# Mutating a minibinder against TonB

The target was the energy transducer TonB.

Target sequence: MSGLDQYKVAAAQRVTEVNAREITPGNPQPMLRSVVSLEYWVDRGGNVTRVALYRSNGDHEAERIAIASLRRASPLPAPSRALVDSSGRVRAVETWLFNNDGRYQLRSVAAPQIDGQ

Starting binder: MTEKEKYVKRMMEAVALYPEIDEASLEEAERILENQYRFLLRQVSGEAAEVAEKEYEEIKRRFRAAEEER

Computed backbone of the complex, before any changes:
């Protein structure tokens, strides 16, 4: 697993921890309401400096929830110096997988569905 | 388009994004697609069911095309 992949897991764990009441418990549900992918940029201190919509199925409520959850979790873990680009930032993509009740899981920390679906 | 039809379209389109974002197996994505489609058909009829069917057929074509690119 690359250093960026390890960072994304740590960042997703932070987002999950901060937003625990919004997280789907257990395995991802087989029925998806929405998928939202966000680009985000993090500085050396872990501050989220920019968020952009990367991909979405057009559920604007889910888009707002995803953006808010990421901003609420700032600061994220500080990235290692090896990951920081010439602008002093790390760019990553994270995906929110929303179920019907409006809760979600983050792709970087979601377990694959092996049993039942 | 009615609110029900928009909801159906969004739910079908969510599964279309799954393999491109997640890099999940196409077999798993097809199972998710089939489950989503069957769920919607139990809840809707008429024009909303036609939207679900249209989206299902298009997404199935995309999954098969992606599998052949592998």
């Amino acid at each position: 697993m690359s250093g960026l992949d390890q960072y994304k897991v740590a960042a997703a764990q932070r987002v999950t921890e901060v937003n625990a009441r919004e997280i789907t418990p257990g395995n991802p549900q087989p029925m998806l309401r929405s998928v939202v992918s966000l680009e985000y940029w993090v500085d050396r201190g872990g501050n989220v400096t920019r968020v952009a919509l990367y991909r979405s199925n057009g559920d604007h409520e889910a888009e707002r929830i995803a953006i808010a959850s990421l901003r609420r979790a700032s600061p994220l873990p500080a990235p290692s110096r090896a990951l920081v680009d010439s602008s002093g930032r790390v760019r990553a993509v994270e995906t929110w997988l929303f179920n019907n009740d409006g809760r979600y899981q983050l792709r970087s920390v979601a377990a694959p569905q092996i049993d039942g679906q | 388009m009615t609110e029900k039809e928009k909801y159906v379209k969004r739910m079908m389109e969510a599964v279309a994004l799954y393999p491109e974002i997640d890099e999940a197996s196409l077999e798993e994505a097809e199972r998710i697609l089939e489950n989503q489609y069957r769920f919607l058909l139990r809840q809707v009829s008429g024009e909303a069911a036609e939207v679900a069917e249209k989206e299902y057929e298009e997404i199935k074509r995309r999954f098969r095309a992606a599998e052949e690119e592998r």

Every structure and binding effect described here was predicted by computation, and none was measured at the bench.

## The binder's third helix and neighbouring second helix

With E28M in helix 3, the binder's predicted affinity held about steady. Neither glutamate nor methionine gave a reliable placement on TonB, so there were no contacts to compare. The starting design remained the incumbent.

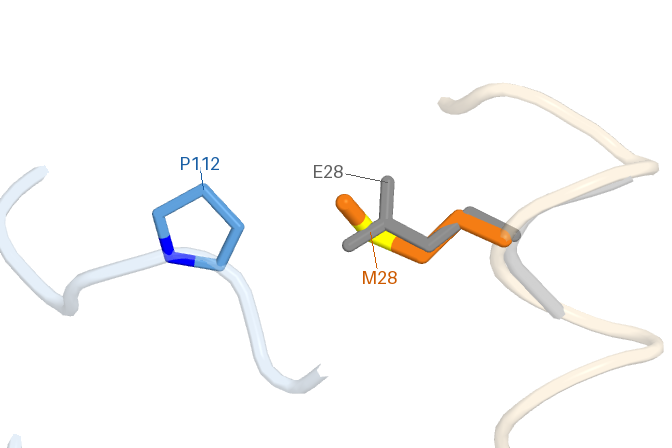
E28M near target P112, with the old binder laid onto the new pose, the old side chain gray, the new one orange and the target residue blue. Each close-up shows one of several predicted models, with close polar atoms joined by dashes; the discussion ignores those that don't recur across predictions.

Q36E, in the same helix, rendered the binder less potent in the prediction and was dropped. It put a negative charge in place of a neutral amide, but with both poses uncertain, no contact could explain the loss.

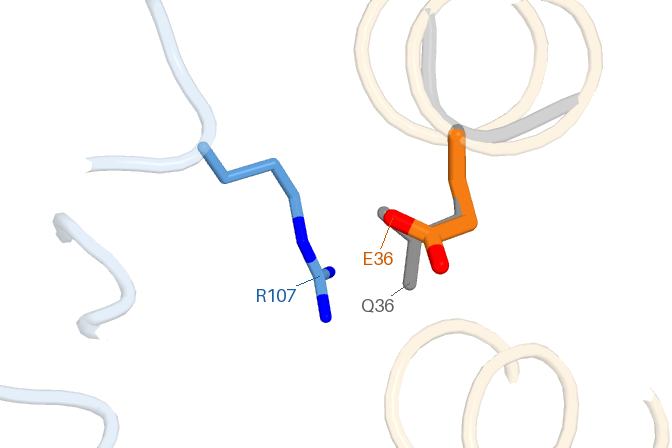
Q36E near target R107, with the old binder laid onto the new pose.

For R42L, further along helix 3, computed affinity was lower than the incumbent's. Trading a positive charge for a hydrophobic side chain left the binding mode unresolved and the cause unclear. Arginine stayed.

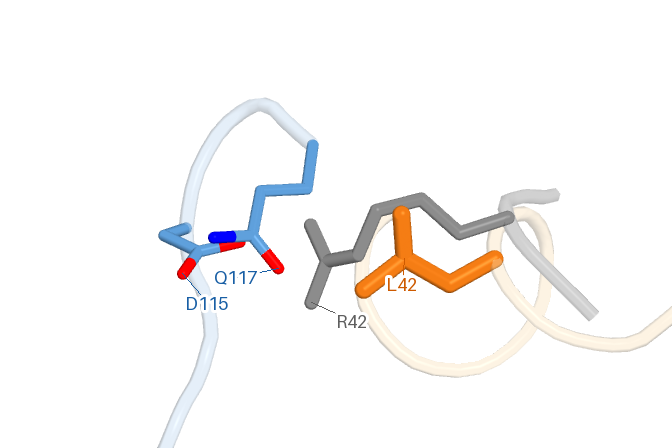
R42L near target D115 and Q117, overlaid in the new pose.

The next round concerned D22Q in helix 2, and predicted binding improved greatly. The binder now had a credible pose, in which Q22 just grazed target R55. So slight a contact hardly explained the gain, though glutamine's longer reach, lack of charge or greater liking for helices may have helped. This variant became the incumbent.

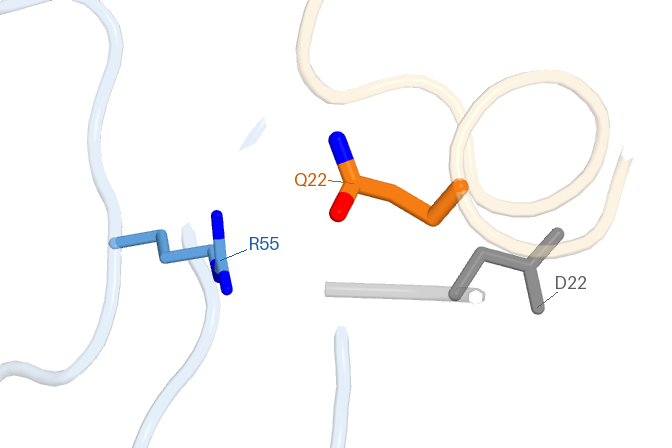
D22Q beside target R55, overlaid in the new pose.

When the binder also carried F39Y in helix 3, its predicted affinity rose. Both rings lay against target P30, M31 and G116, so the contacts did not reveal why. Perhaps the hydroxyl suited a partly exposed site among these loops while the ring preserved the packing. F39Y was carried forward.

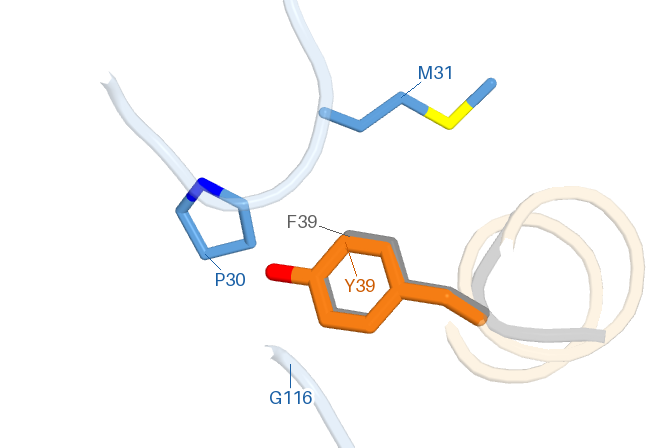
F39Y with target P30, M31 and G116.

N35D, one helical turn earlier, made the modelled binder far less potent and was discarded. Asparagine had hydrogen-bonded to target Q117, whereas aspartate held no lasting contact, and binder E13 also slipped off target N57. The site probably needed the amide's hydrogen-bond donor, which a carboxylate lacks.

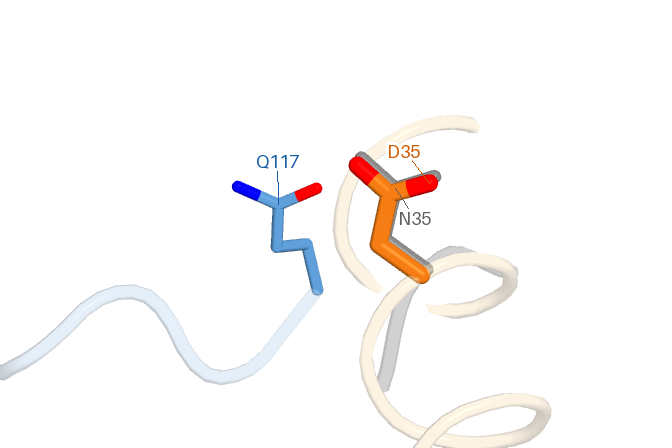
N35D beside target Q117.

## The binder's second helix and the loop before it

Variant I21V, in helix 2, had a predicted affinity similar to the incumbent's. Neither side chain engaged TonB consistently, which may be why losing a methyl group mattered little. Binder P19 gained a contact with target T95, but the mutation was not kept.

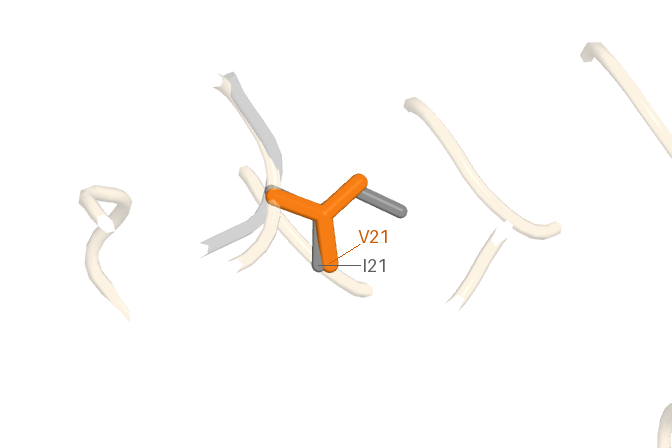
I21V, with no target residue near enough to draw.

Next came Y18R, in the loop before helix 2, and computed binding worsened sharply. Tyrosine had rested against target L32 and V35 and hydrogen-bonded to the L32 backbone. With arginine, the binder could no longer be placed reliably. A flexible, charged chain was presumably a poor substitute for a ring on this hydrophobic patch, and tyrosine stayed.

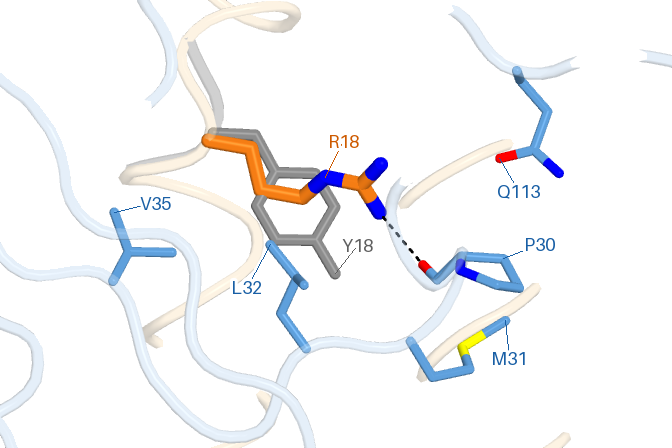
Y18R with target P30, M31, L32, V35 and Q113.

With E20A in helix 2, the binder's expected affinity fell. Glutamate had only brushed target Q113, and alanine made no persistent contact. That small change explained little, although a longer-range attraction to TonB's arginines may also have been lost. E20 was retained.

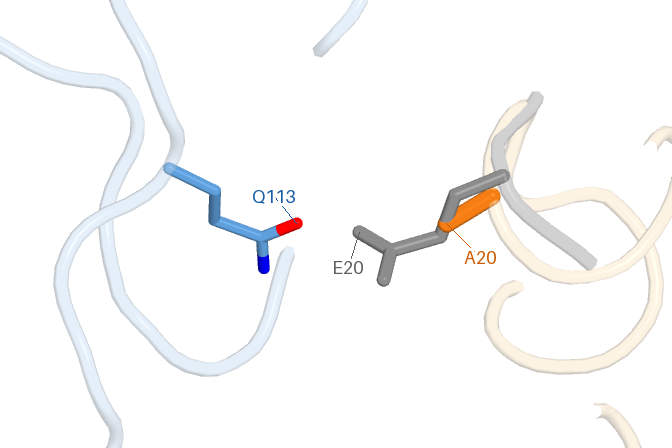
E20A beside target Q113.

P19E, at the start of helix 2, left the binder much less potent in the prediction and was rejected. Proline had sat against target L97 and R107, while glutamate merely skimmed target Q113. The binder shifted, bringing its Y18 onto L97 and R107 and its I21 onto R107. Y18 gave up target V35 and its bond to the L32 backbone, and binder Q22 lost the hydrogen bond it had by then formed with target R55. A charge beside the leucine was plausibly unwelcome.

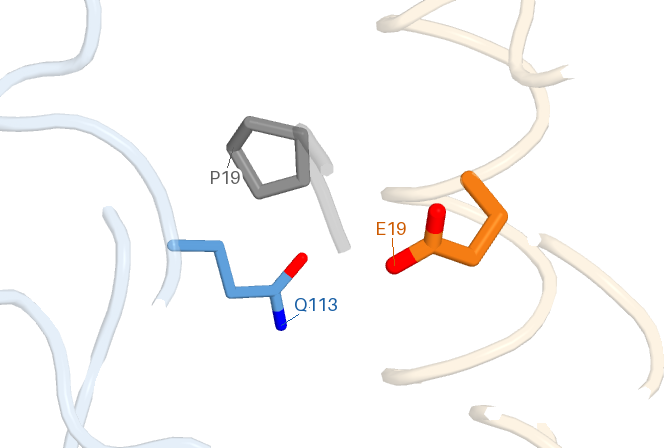
P19E near target Q113, overlaid in the new pose.

## The binder's first two helices and the target's strands and loops

For R10M in helix 1, predicted affinity was far below the incumbent's, and the mutation was dropped. R10 had hydrogen-bonded through its own backbone to target N57, and the variant had no dependable pose. Methionine offers the same backbone, so that bond alone did not explain the loss. Arginine's charge may have mattered, with target D59 nearby.

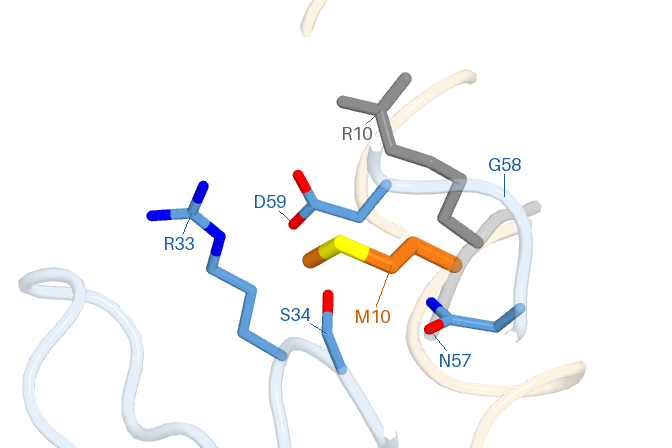
R10M near target N57, G58 and D59, with the variant laid onto the earlier pose.

The following round tested A14E, one turn along, and modelled binding deteriorated badly. Alanine had nestled against target S34, V35 and N57, whereas glutamate left the binder's placement uncertain. The space probably fitted a methyl group but could not take a longer, charged side chain. Alanine stayed.

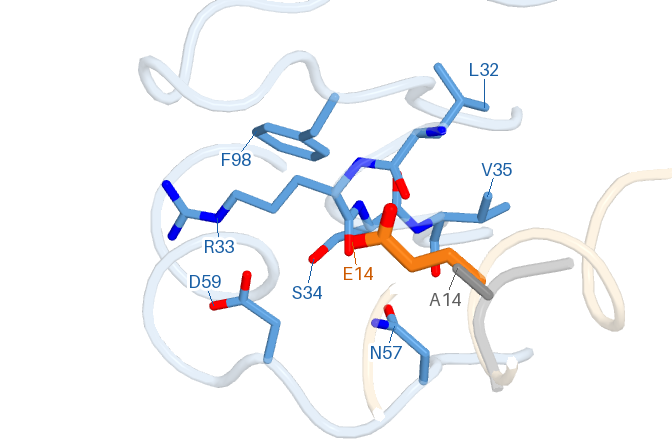
A14E near target S34, V35 and N57, with the variant laid onto the earlier pose.

When the binder carried E23Q in helix 2, its predicted affinity dropped steeply. Glutamate had formed a salt bridge with target R107, but glutamine found no stable partner. Elsewhere, binder E13 left target N57, and binder Y39 and R42 both lost their hold on target G116. Because the two side chains are nearly the same size, charge was the likely requirement. E23 was kept.

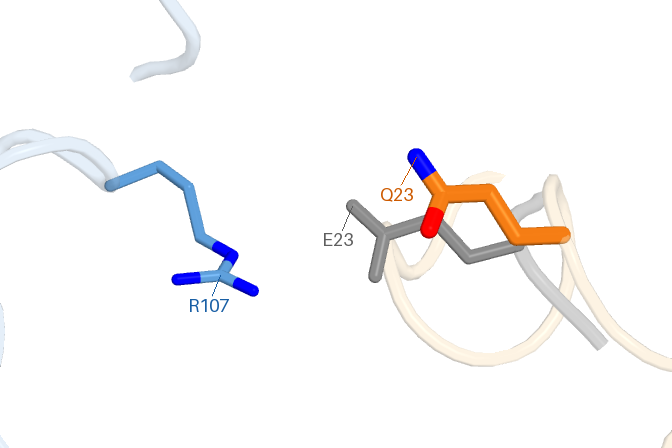
E23Q beside target R107.

P19R rendered the binder less potent by prediction and was set aside. Arginine kept neither of proline's contacts with target L97 and R107, and the pose moved. Binder E20 gained a salt bridge to target R55, while binder R10 and I21 reached target G58 and T95, respectively. These gains apparently did not repay the same losses at binder Y18 and Q22 that had accompanied glutamate.

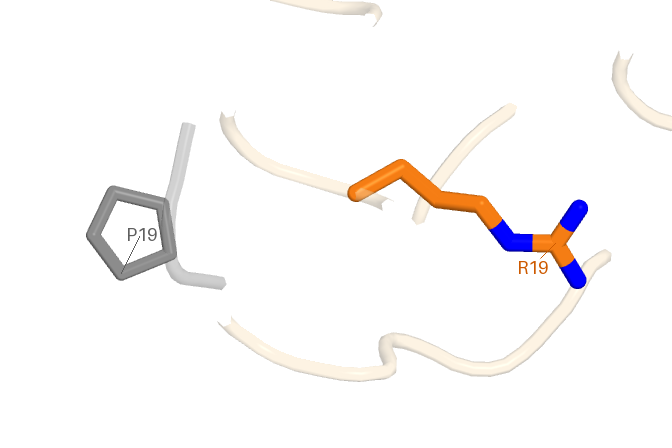
P19R overlaid in the new pose, with no target residue near enough to draw.

Variant E13I, in helix 1, had a higher computed affinity than the incumbent. Isoleucine leaned on target N57 just as glutamate had, and new contacts appeared between binder R10 and target G58 and between binder P19 and target T95. An uncharged, branched side chain may have let the helix settle more snugly, at less cost in shedding water. E13I joined D22Q and F39Y in the incumbent.

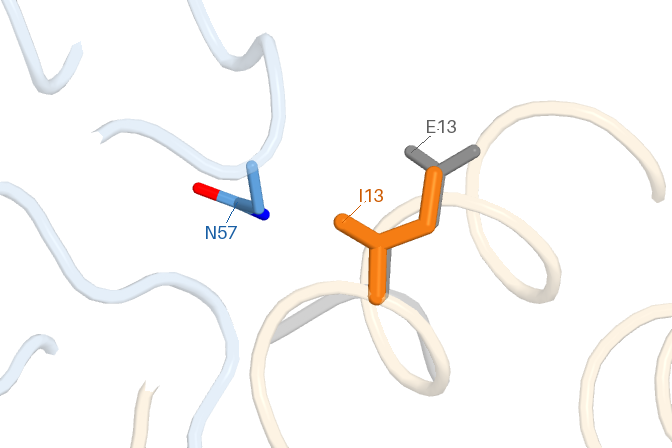
E13I beside target N57.

P19E was then tried on this new background, and predicted binding again worsened greatly. Proline's contacts with target T95, L97 and R107 gave way to a glancing touch on Q113. As the binder shifted, its M11 moved from target M31 to R33, its A14 left target V35, and its Y18 reached target L97 but lost the bond to L32. E13I evidently did not make the charge tolerable, and proline stayed.

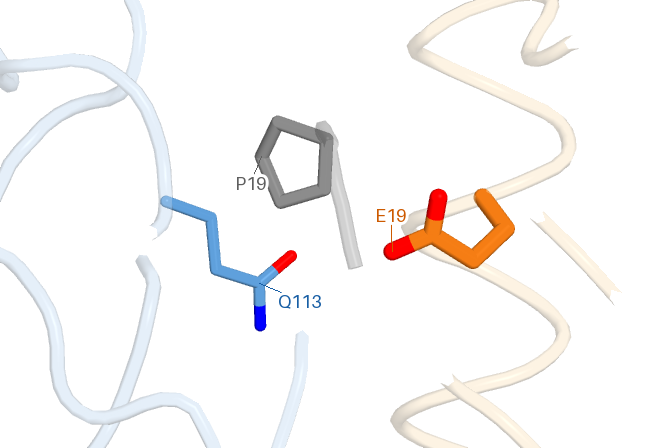
P19E near target Q113, with the old binder laid onto the new pose.

With Y7F in helix 1, the binder's modelled affinity fell a long way. Tyrosine had lain against target R33 and hydrogen-bonded to target N100, and phenylalanine sustained neither contact. The pose changed, separating binder L17 from target R55 and binder P19 from target T95. Only a hydroxyl had been removed, suggesting that its bond helped hold both ring and helix in register. Y7 was retained.

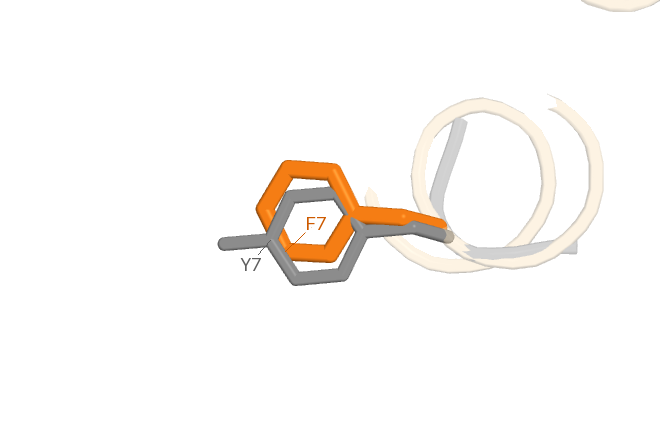
Y7F overlaid in the new pose, with no target residue near enough to draw.

P19A made the binder neither clearly more nor less potent in the prediction, so the incumbent stood. Alanine lost proline's contacts with target T95, L97 and R107, and the binder moved. Its M11, V15 and Y18 found target R33, L32 and L97, respectively, perhaps offsetting contacts lost at target M31, V35 and R55. Proline thus seemed dispensable, and the trouble with glutamate and arginine more likely lay in their charge or length.

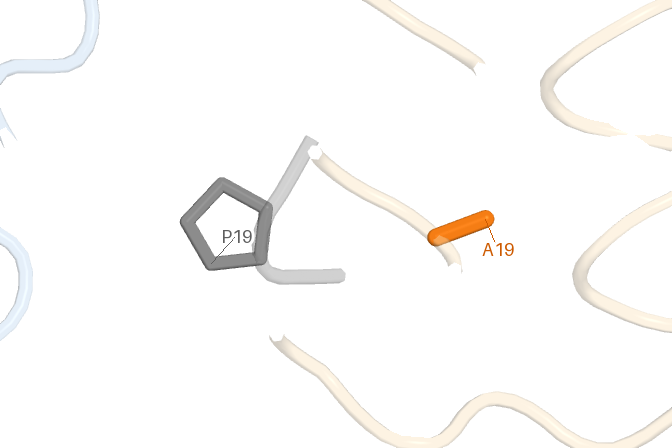
P19A overlaid in the new pose, with no target residue near enough to draw.

## The whole interface

The best design carried E13I, D22Q and F39Y. It had a confidently modelled interface and was predicted to bind far better than the starting design.

Final binder: MTEKEKYVKRMMIAVALYPEIQEASLEEAERILENQYRYLLRQVSGEAAEVAEKEYEEIKRRFRAAEEER

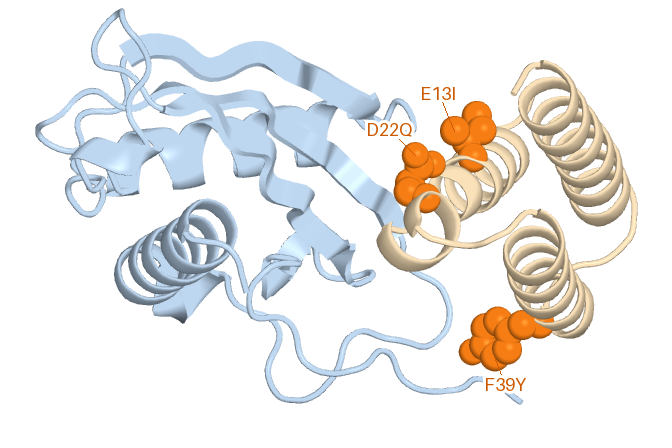
The final complex, with TonB pale blue, the binder pale orange and the side chains from E13I, D22Q and F39Y as orange spheres.

The predictions favored a binder whose first helix and following loop lay across target residues 31–35 and 55–59. On the binder, that meant tyrosine at 7 to bond with target N100, arginine at 10, isoleucine over glutamate at 13, a small alanine at 14, and tyrosine at 18 to combine hydrophobic packing with a bond to the target backbone. Binder M11 and L17 added nonpolar contacts but were never varied.

In helix 2, they favored a compact, uncharged proline or alanine at 19, glutamate at 20, glutamine at 22 facing target R55, and a negative charge at 23 for target R107. In helix 3, they preferred asparagine at 35 and tyrosine at 39. Binder Q36 and R42 bonded to the target backbone at P30 and G116, and binder L40 covered target M31.

The changes to avoid, by these predictions, were long charged side chains at binder positions 14, 18 and 19, acids in place of the amides at 22, 35 and 36, removal of the charges at 10, 20, 23 and 42, and loss of the hydroxyl at 7.